Fitting a helical minibinder to a Rhodococcus protein

A surface that mixes hydrocarbon with small polar groups poses a double problem: a binder must cover the greasy parts while replacing the hydrogen bonds that the polar parts made with water. The site here, on an unannotated protein from Rhodococcus kroppenstedtii, was such a surface. Its largely helical face interspersed leucines, valines and isoleucines with serines, threonines and glycines. All structures described below were modeled, and every effect on binding is a prediction drawn from them, not a measurement.

Target sequence: MVEQSASGTFDLGVTERDGVVIVSVFGEVDLVTSHRLAATAIPAAVDAEAGLIIDATEVTFLSSSGLSVLLQAIGAVPAGARSAIVSTHPSVRRVITVSGLDTTIVTTPDVESALRAVRNPR

Starting binder sequence: MSRREEEAREFIEDLENVRNFYLRLIYDEIRRGGSPEEVERIIRNMVKVFALALEEYAEEQRQ

Predicted structure:
Amino acid sequence: MVEQSASGTFDLGVTERDGVVIVSVFGEVDLVTSHRLAATAIPAAVDAEAGLIIDATEVTFLSSSGLSVLLQAIGAVPAGARSAIVSTHPSVRRVITVSGLDTTIVTTPDVESALRAVRNPR
Amino acid sequence: MSRREEEAREFIEDLENVRNFYLRLIYDEIRRGGSPEEVERIIRNMVKVFALALEEYAEEQRQ
């Protein structure tokens, strides 16, 4: 295992809005930082009975390891609850598009749209 | 564990996690009575994610 710490630009936060759990991610998600993301996002997802939003608005790079962790978190969300991913950075949106995830997981350009999608499923 | 072994283990673990996610989507789709065409699309998406992971792994080996 590489023992390099993440750069000072990687950060995480967990909040709730209207019962929906929001995991906010900042910076670069690479092999090292993806472990930190998993340690926070997966437990938060387990408890997200009203829904989960991964807010990647401030993510500037997403490796396949990071994507793997996001998929794990989404898969851990309780049955009947929905999830969404928020992204803006072109490199992150490209990963979502090339992988085809935008056809499988709700993706939005902002948190407000994600909240509407999670709270008001079709 | 050597660096190469560690990288191989992490690569496989990522593929396993991706697989588990997409297998759950397939299972859920079949339970809903979804079409074989929709199941095929889910599998194709999983393969695309595998390809991304493989490209990153291969790039690491070239350095």

The 63-residue binder met the site with two helices. From the first, D14 hydrogen-bonded to the target's S65, and F21 lay across the target's L71, I74, G75 and I105. From the second, R41 and N45 hydrogen-bonded to the target's T103, and E56 to its S64. Each mutant was built on the best design so far, called the parent, and compared with it. All changes refer to binder residues.

The combination of Y22K, L25P and N45R was likely a large setback. No reliable complex emerged, so the new contacts were unknown. In the parent, Y22 had grazed the target's L71, S99 and L101, L25 had rested on T104, and N45 had hydrogen-bonded to T103 and T104. Proline may have disrupted the first helix, but the changes were not tested separately.

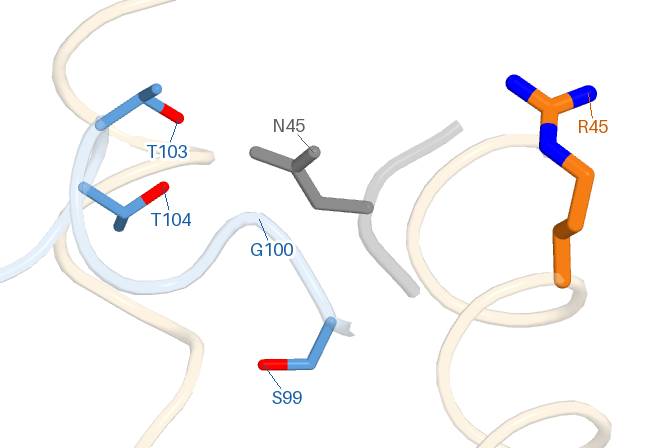
N45R, laid onto the parent's pose, near the target's S99, G100, T103 and T104, with the old side chain gray, the new one orange and target residues blue. These views use one predicted model apiece and draw its polar contacts as dashes; the text follows the consensus of the predictions, so the two can differ.

The V49T mutant was predicted to bind about as tightly as the parent. On the second helix, valine had sat against the target's L67 and S99, which threonine only brushed. Binder N45 gained contact with the target's S99 but lost its hydrogen bond to T103. The similar shapes of valine and threonine may explain the tolerance. The parent was retained.

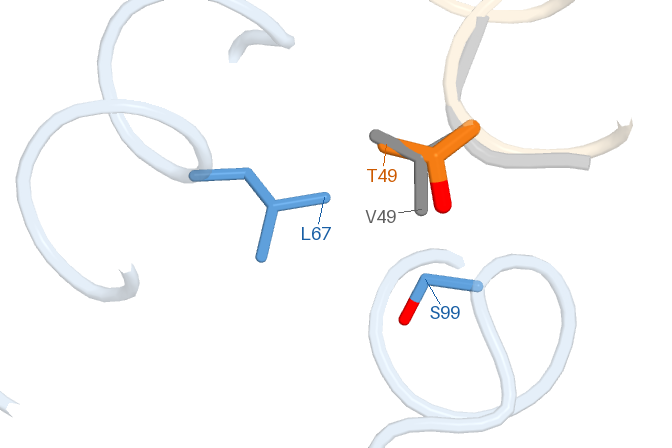
V49T beside the target's L67 and S99.

With E10D, E13Y, K48R and A53L applied, predicted binding was enhanced. D10 stayed against the target's L31 and R48 against its S99. Y13 just reached the target's Q72, where glutamate had made no steady contact, and L53 settled against the target's S64, which alanine had hardly touched. Binder D14 also gained a hydrogen bond to the target's S68. Fuller coverage may have helped, though no single change could be credited. This mutant became the parent.

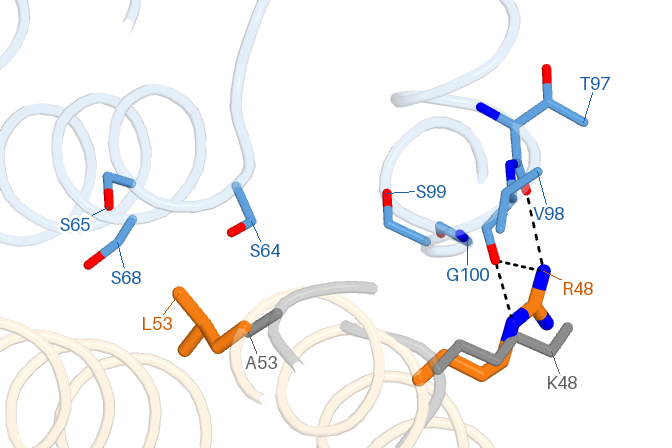
K48R and A53L with the target's S64, S65, S68 and the stretch from T97 to G100.

Adding D10L, Y13A, F21I and L25A was expected to make binding far weaker. The mutant could not be placed on the target with any certainty. Parent F21 had spanned the target's L71, I74, G75, T104 and I105, while D10 met L31 and the other two positions made only glancing contacts. Shrinking several side chains on the first helix plausibly removed too much binding surface.

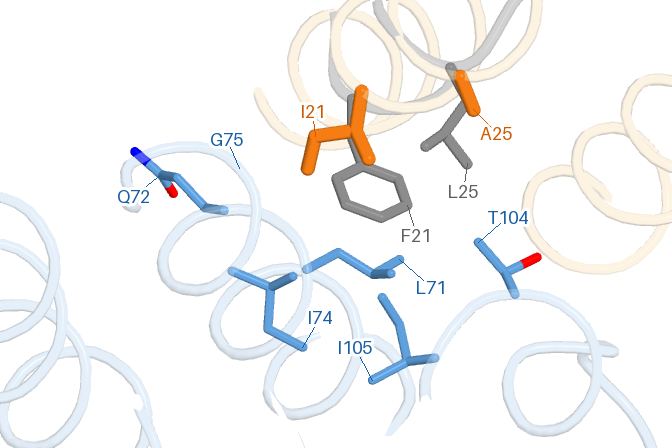
F21I and L25A near the target's L71, I74, G75, T104 and I105.

As a result of F21I, N45D and L52M, computed affinity fell sharply. I21 kept the target's L71 and G75 but lost I74, T104 and I105. D45 hydrogen-bonded to the target's T103 and T104, yet gave up asparagine's bond to the G100 backbone, perhaps because a charged carboxylate cannot donate to a carbonyl. M52 extended beyond the target's S99 to V95 and V98, but the added contact did not rescue the combination.

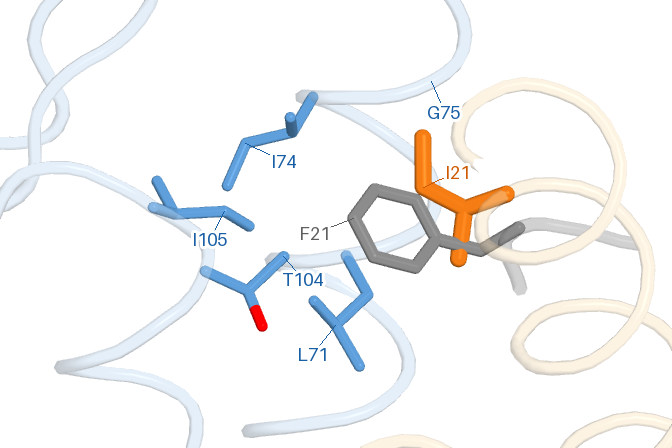
F21I with the target's L71, I74, G75, T104 and I105.

For this binder, L52Y hindered predicted binding. Leucine had contacted the target's S99, and tyrosine additionally reached L67, V95 and V98. However, binder N45 lost its hold on the target's G100, and binder V18 left the target's S68. The bulky ring may have shifted the binder enough to cost more than it gained.

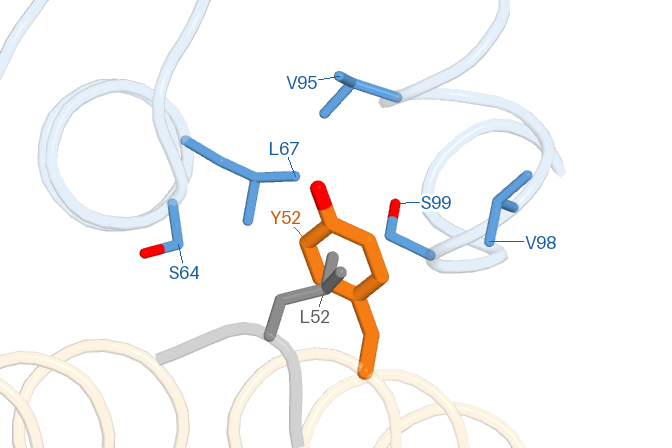
L52Y among the target's S64, L67, V95, V98 and S99.

Together, F21T, Y22L and L25Q were likely a severe setback. The model gave no dependable binding arrangement. Y22 and L25 had touched the target only lightly, whereas F21 had covered the patch around its L71 and I74. A small, polar threonine was probably a poor substitute for that ring, although the accompanying changes may have contributed.

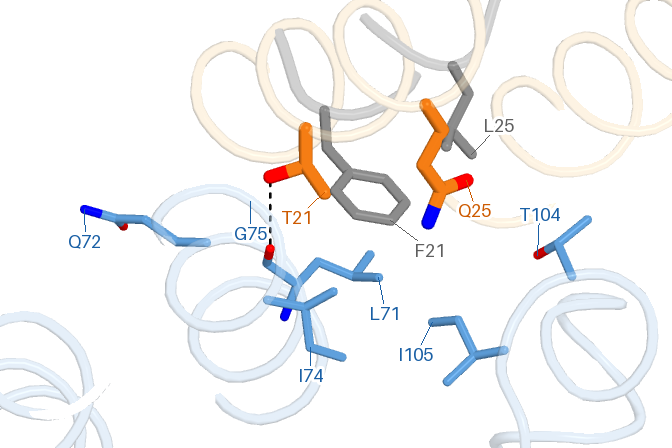
F21T and L25Q near the target's L71, I74, G75, T104 and I105.

The mutant carrying D14S, N17D, Y22F and R41K was modeled as a much looser binder than the parent. S14 kept a hydrogen bond to the target's S68 but lost the one to S65, and K41 abandoned arginine's bonds to the target's T103. D17 remained against the target's Q72, and F22 made firmer contact with its L101. Binder F21 also slipped off the target's G75. The loss could not be assigned to any one change.

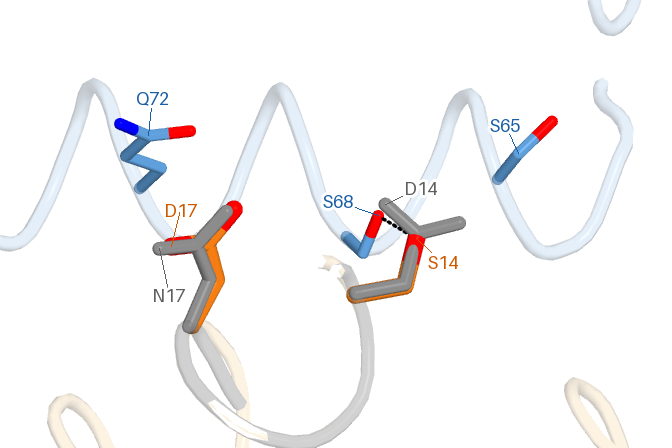
D14S and N17D with the target's S65, S68 and Q72.

With D14H applied, binding was presumably enhanced. Aspartate had hydrogen-bonded to the target's S65 and S68; histidine kept the S68 bond and lay against both serines. Meanwhile, binder E56 exchanged a hydrogen bond to the target's S64 for one to S65. The imidazole ring may have suited this spot by offering a flat surface and a polar partner without burying a negative charge. D14H was carried forward into the new parent.

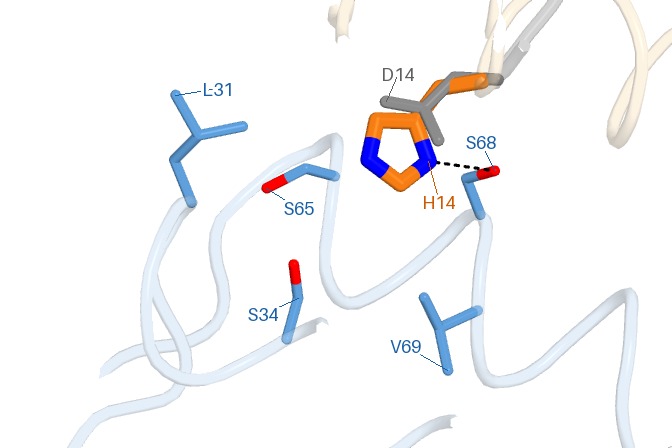
D14H with the target's L31, S34, S65, S68 and V69.

Adding D10H, F21I and E60Q was predicted to weaken binding. H10 left the target's L31 and hydrogen-bonded to its H35, while Q60, like the glutamate before it, only skimmed L31. I21 touched the target's L71 and Q72 but lost I74, G75 and I105. Binder N17 also traded its bond to the target's Q72 for one to the S68 backbone. Reduced coverage at position 21 was a plausible cause.

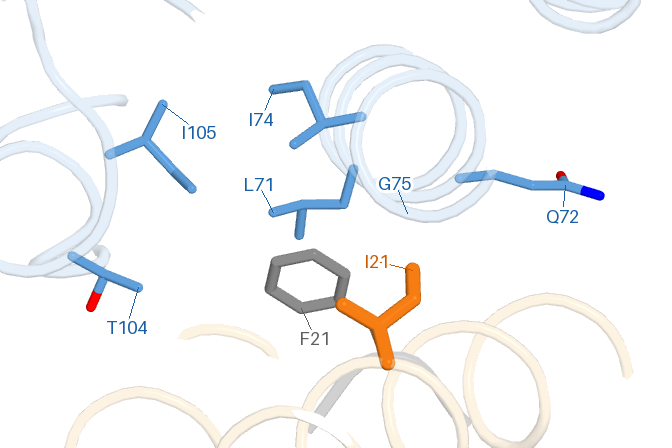
F21I beside the target's L71, Q72, I74, G75 and I105.

As a result of F21L, predicted affinity dropped steeply. Leucine retained only the target's L71, losing I74, G75 and I105. Because this change came alone, it showed that hydrophobic character was not sufficient here. Phenylalanine's longer, flat side chain probably reached across the opening left by the target's glycine to the isoleucines nearby.

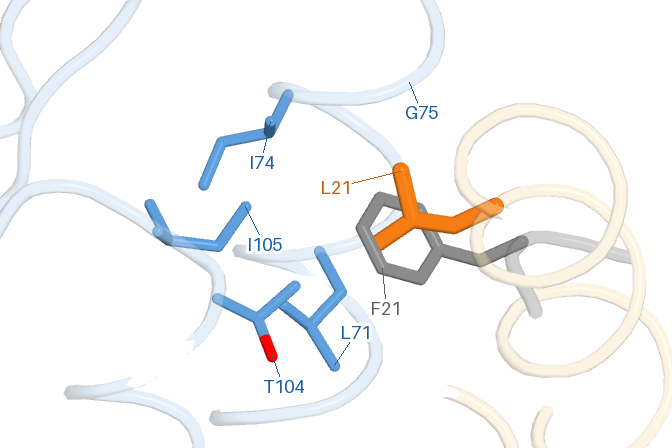
F21L with the target's L71, I74, G75, T104 and I105.

For this binder, H14W, F21I and R41F together greatly hindered modeled binding. No credible complex was obtained. In the parent, H14 had fitted against the target's S65 and S68, F21 had covered its hydrophobic patch, and R41 had only grazed its T103. Tryptophan may have crowded the serines, but the simultaneous loss of F21 prevented a separate verdict on it.

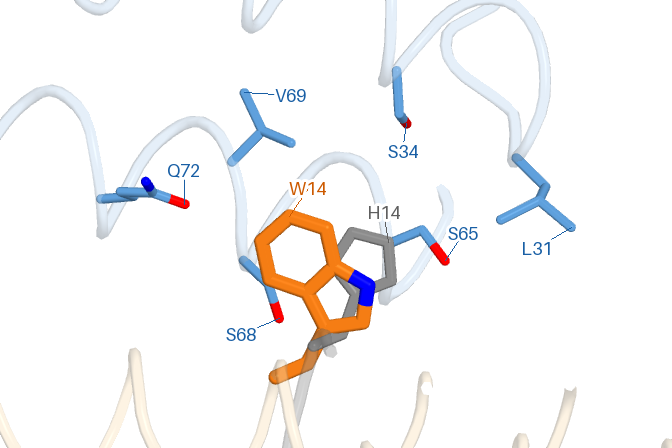
H14W near the target's L31, S34, S65, S68, V69 and Q72.

The set R48F, L53W and E60Q was likely a major setback. F48 touched the target's V98 where arginine had met S99, W53 spread from the target's S64 onto S65, and Q60 remained marginal at its L31. Across the interface, binder F21 gained the target's L101 but lost I74 and G75, and binder N45 lost its bond to the target's T103. Two new rings on the second helix may have tilted the whole binder.

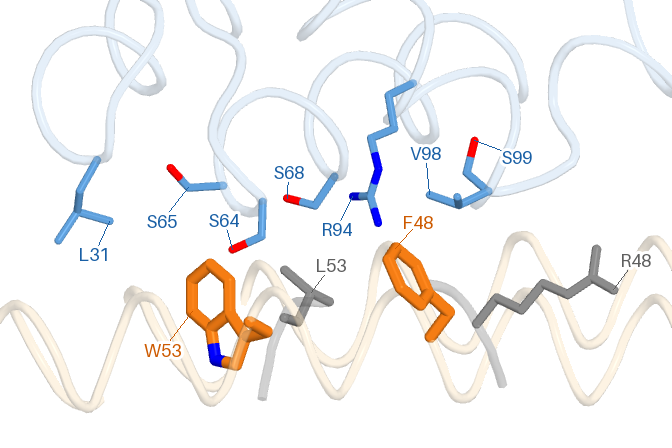
L53W and R48F with the target's L31, S64, S65, V98 and S99.

The mutant with E7L, I42L and V49T was predicted to bind more tightly than the parent. Position 7 made no steady target contact before or after, L42 newly brushed the target's T104, and T49 touched its L67 and S99 only lightly, where valine had rested on L67. Elsewhere, binder R41 gained a hydrogen bond to the target's T103 backbone, and binder E60 settled against the target's L31. The changed residues' own contacts did not explain the gain, and V49T alone had been neutral earlier. All three entered the new parent.

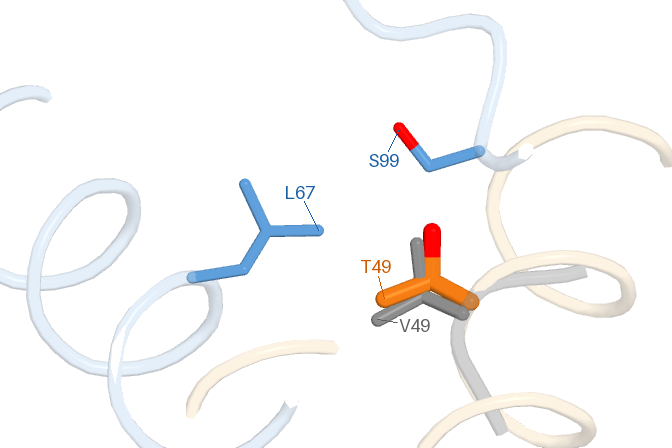
V49T near the target's L67 and S99.

With R41S applied, binding was presumably maintained. Arginine had hydrogen-bonded to the target's T103 and T104, whereas serine made no steady contact. Those bonds evidently added little in the model, perhaps because water could satisfy the same groups. The parent kept R41.

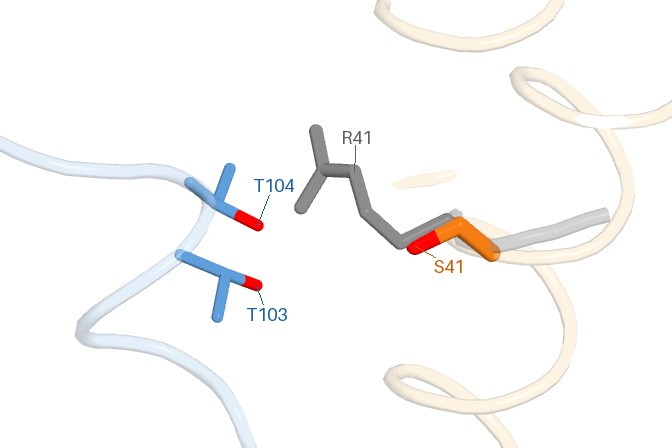
R41S with the target's T103 and T104.

Adding R24E, R41K, R48K and E56Y was expected to make binding weaker. E24 lost a faint contact with the target's G75, and K41 kept only the bond to its T103 backbone. K48 still lay against the target's S99 but lacked arginine's hydrogen bonds to the T97 and V98 backbone. Y56 met the target's L31, surrendering glutamate's bonds to S64 and S65. Since position 41 had tolerated serine, the losses at 48 and 56 were likelier causes, though neither was isolated.

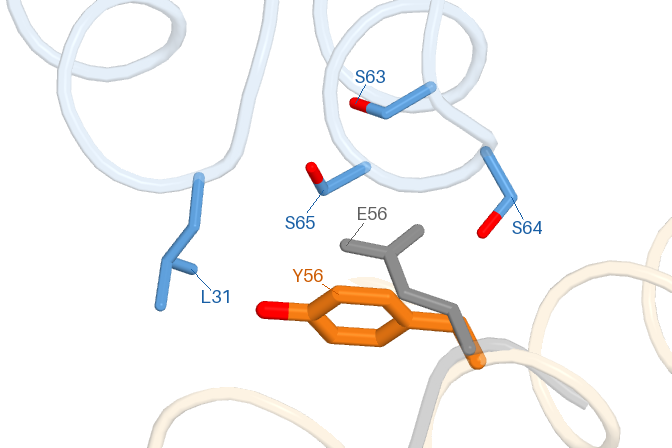
E56Y with the target's L31, S63, S64 and S65.

As a result of F21R, computed affinity decreased greatly. Arginine reached the target's L71 and G75 but not I74, T104 or I105, and binder N45 lost its hydrogen bonds to the target's G100 and T103. A flexible, charged side chain apparently could not reproduce the ring's fit on this largely nonpolar patch. The parent was retained.

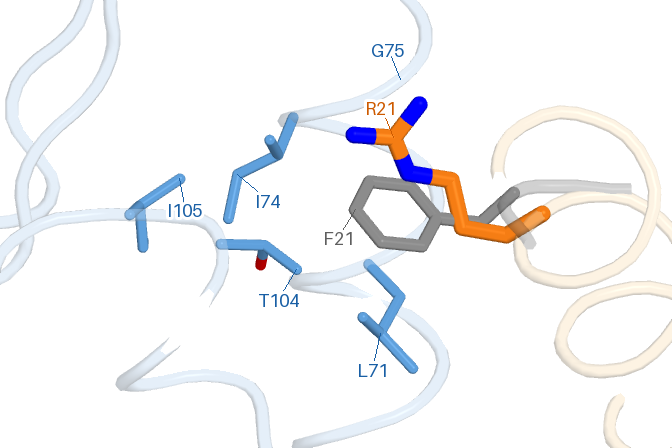
F21R with the target's L71, I74, G75, T104 and I105.

The best design overall therefore carried E7L, E10D, E13Y, D14H, I42L, K48R, V49T and A53L. It was predicted to bind far better than the starting design, with a confidently modeled interface.

Final binder sequence: MSRREELARDFIYHLENVRNFYLRLIYDEIRRGGSPEEVERLIRNMVRTFALLLEEYAEEQRQ

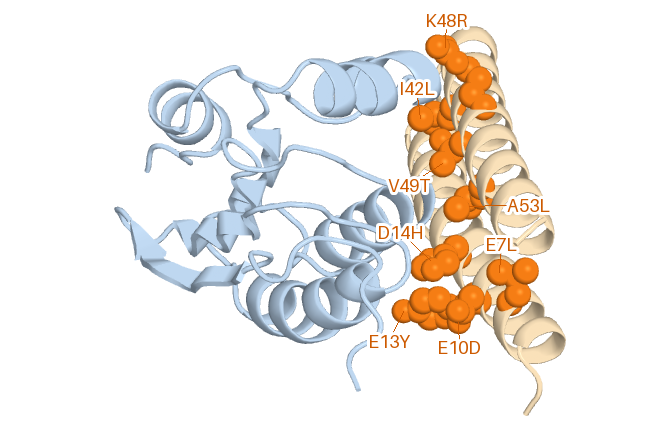
The whole final complex, with the target pale blue, the binder pale orange and side chains that differ from the start as orange spheres.

Above all, the predictions favored phenylalanine at binder position 21, covering the target's L71, I74, G75, T104 and I105. Every mutant that replaced it fared worse, and leucine or arginine alone was enough for a large predicted loss. They also favored histidine over aspartate at position 14, against the target's S65 and S68.

With less direct evidence, they favored polar side chains matched to the target's hydroxyls and backbone: binder N45 at G100, T103 and T104, binder R48 at T97 and V98, and binder E56 at S64 and S65. Binder Y13 and N17 added hydrogen bonds to the target's Q72. Leucines suited positions 52 and 53, while position 41 tolerated serine and position 49 accepted valine or threonine. The predictions argued against tyrosine at 52 and, more tentatively, against large rings at 48, 53 and 56 or proline within the first helix.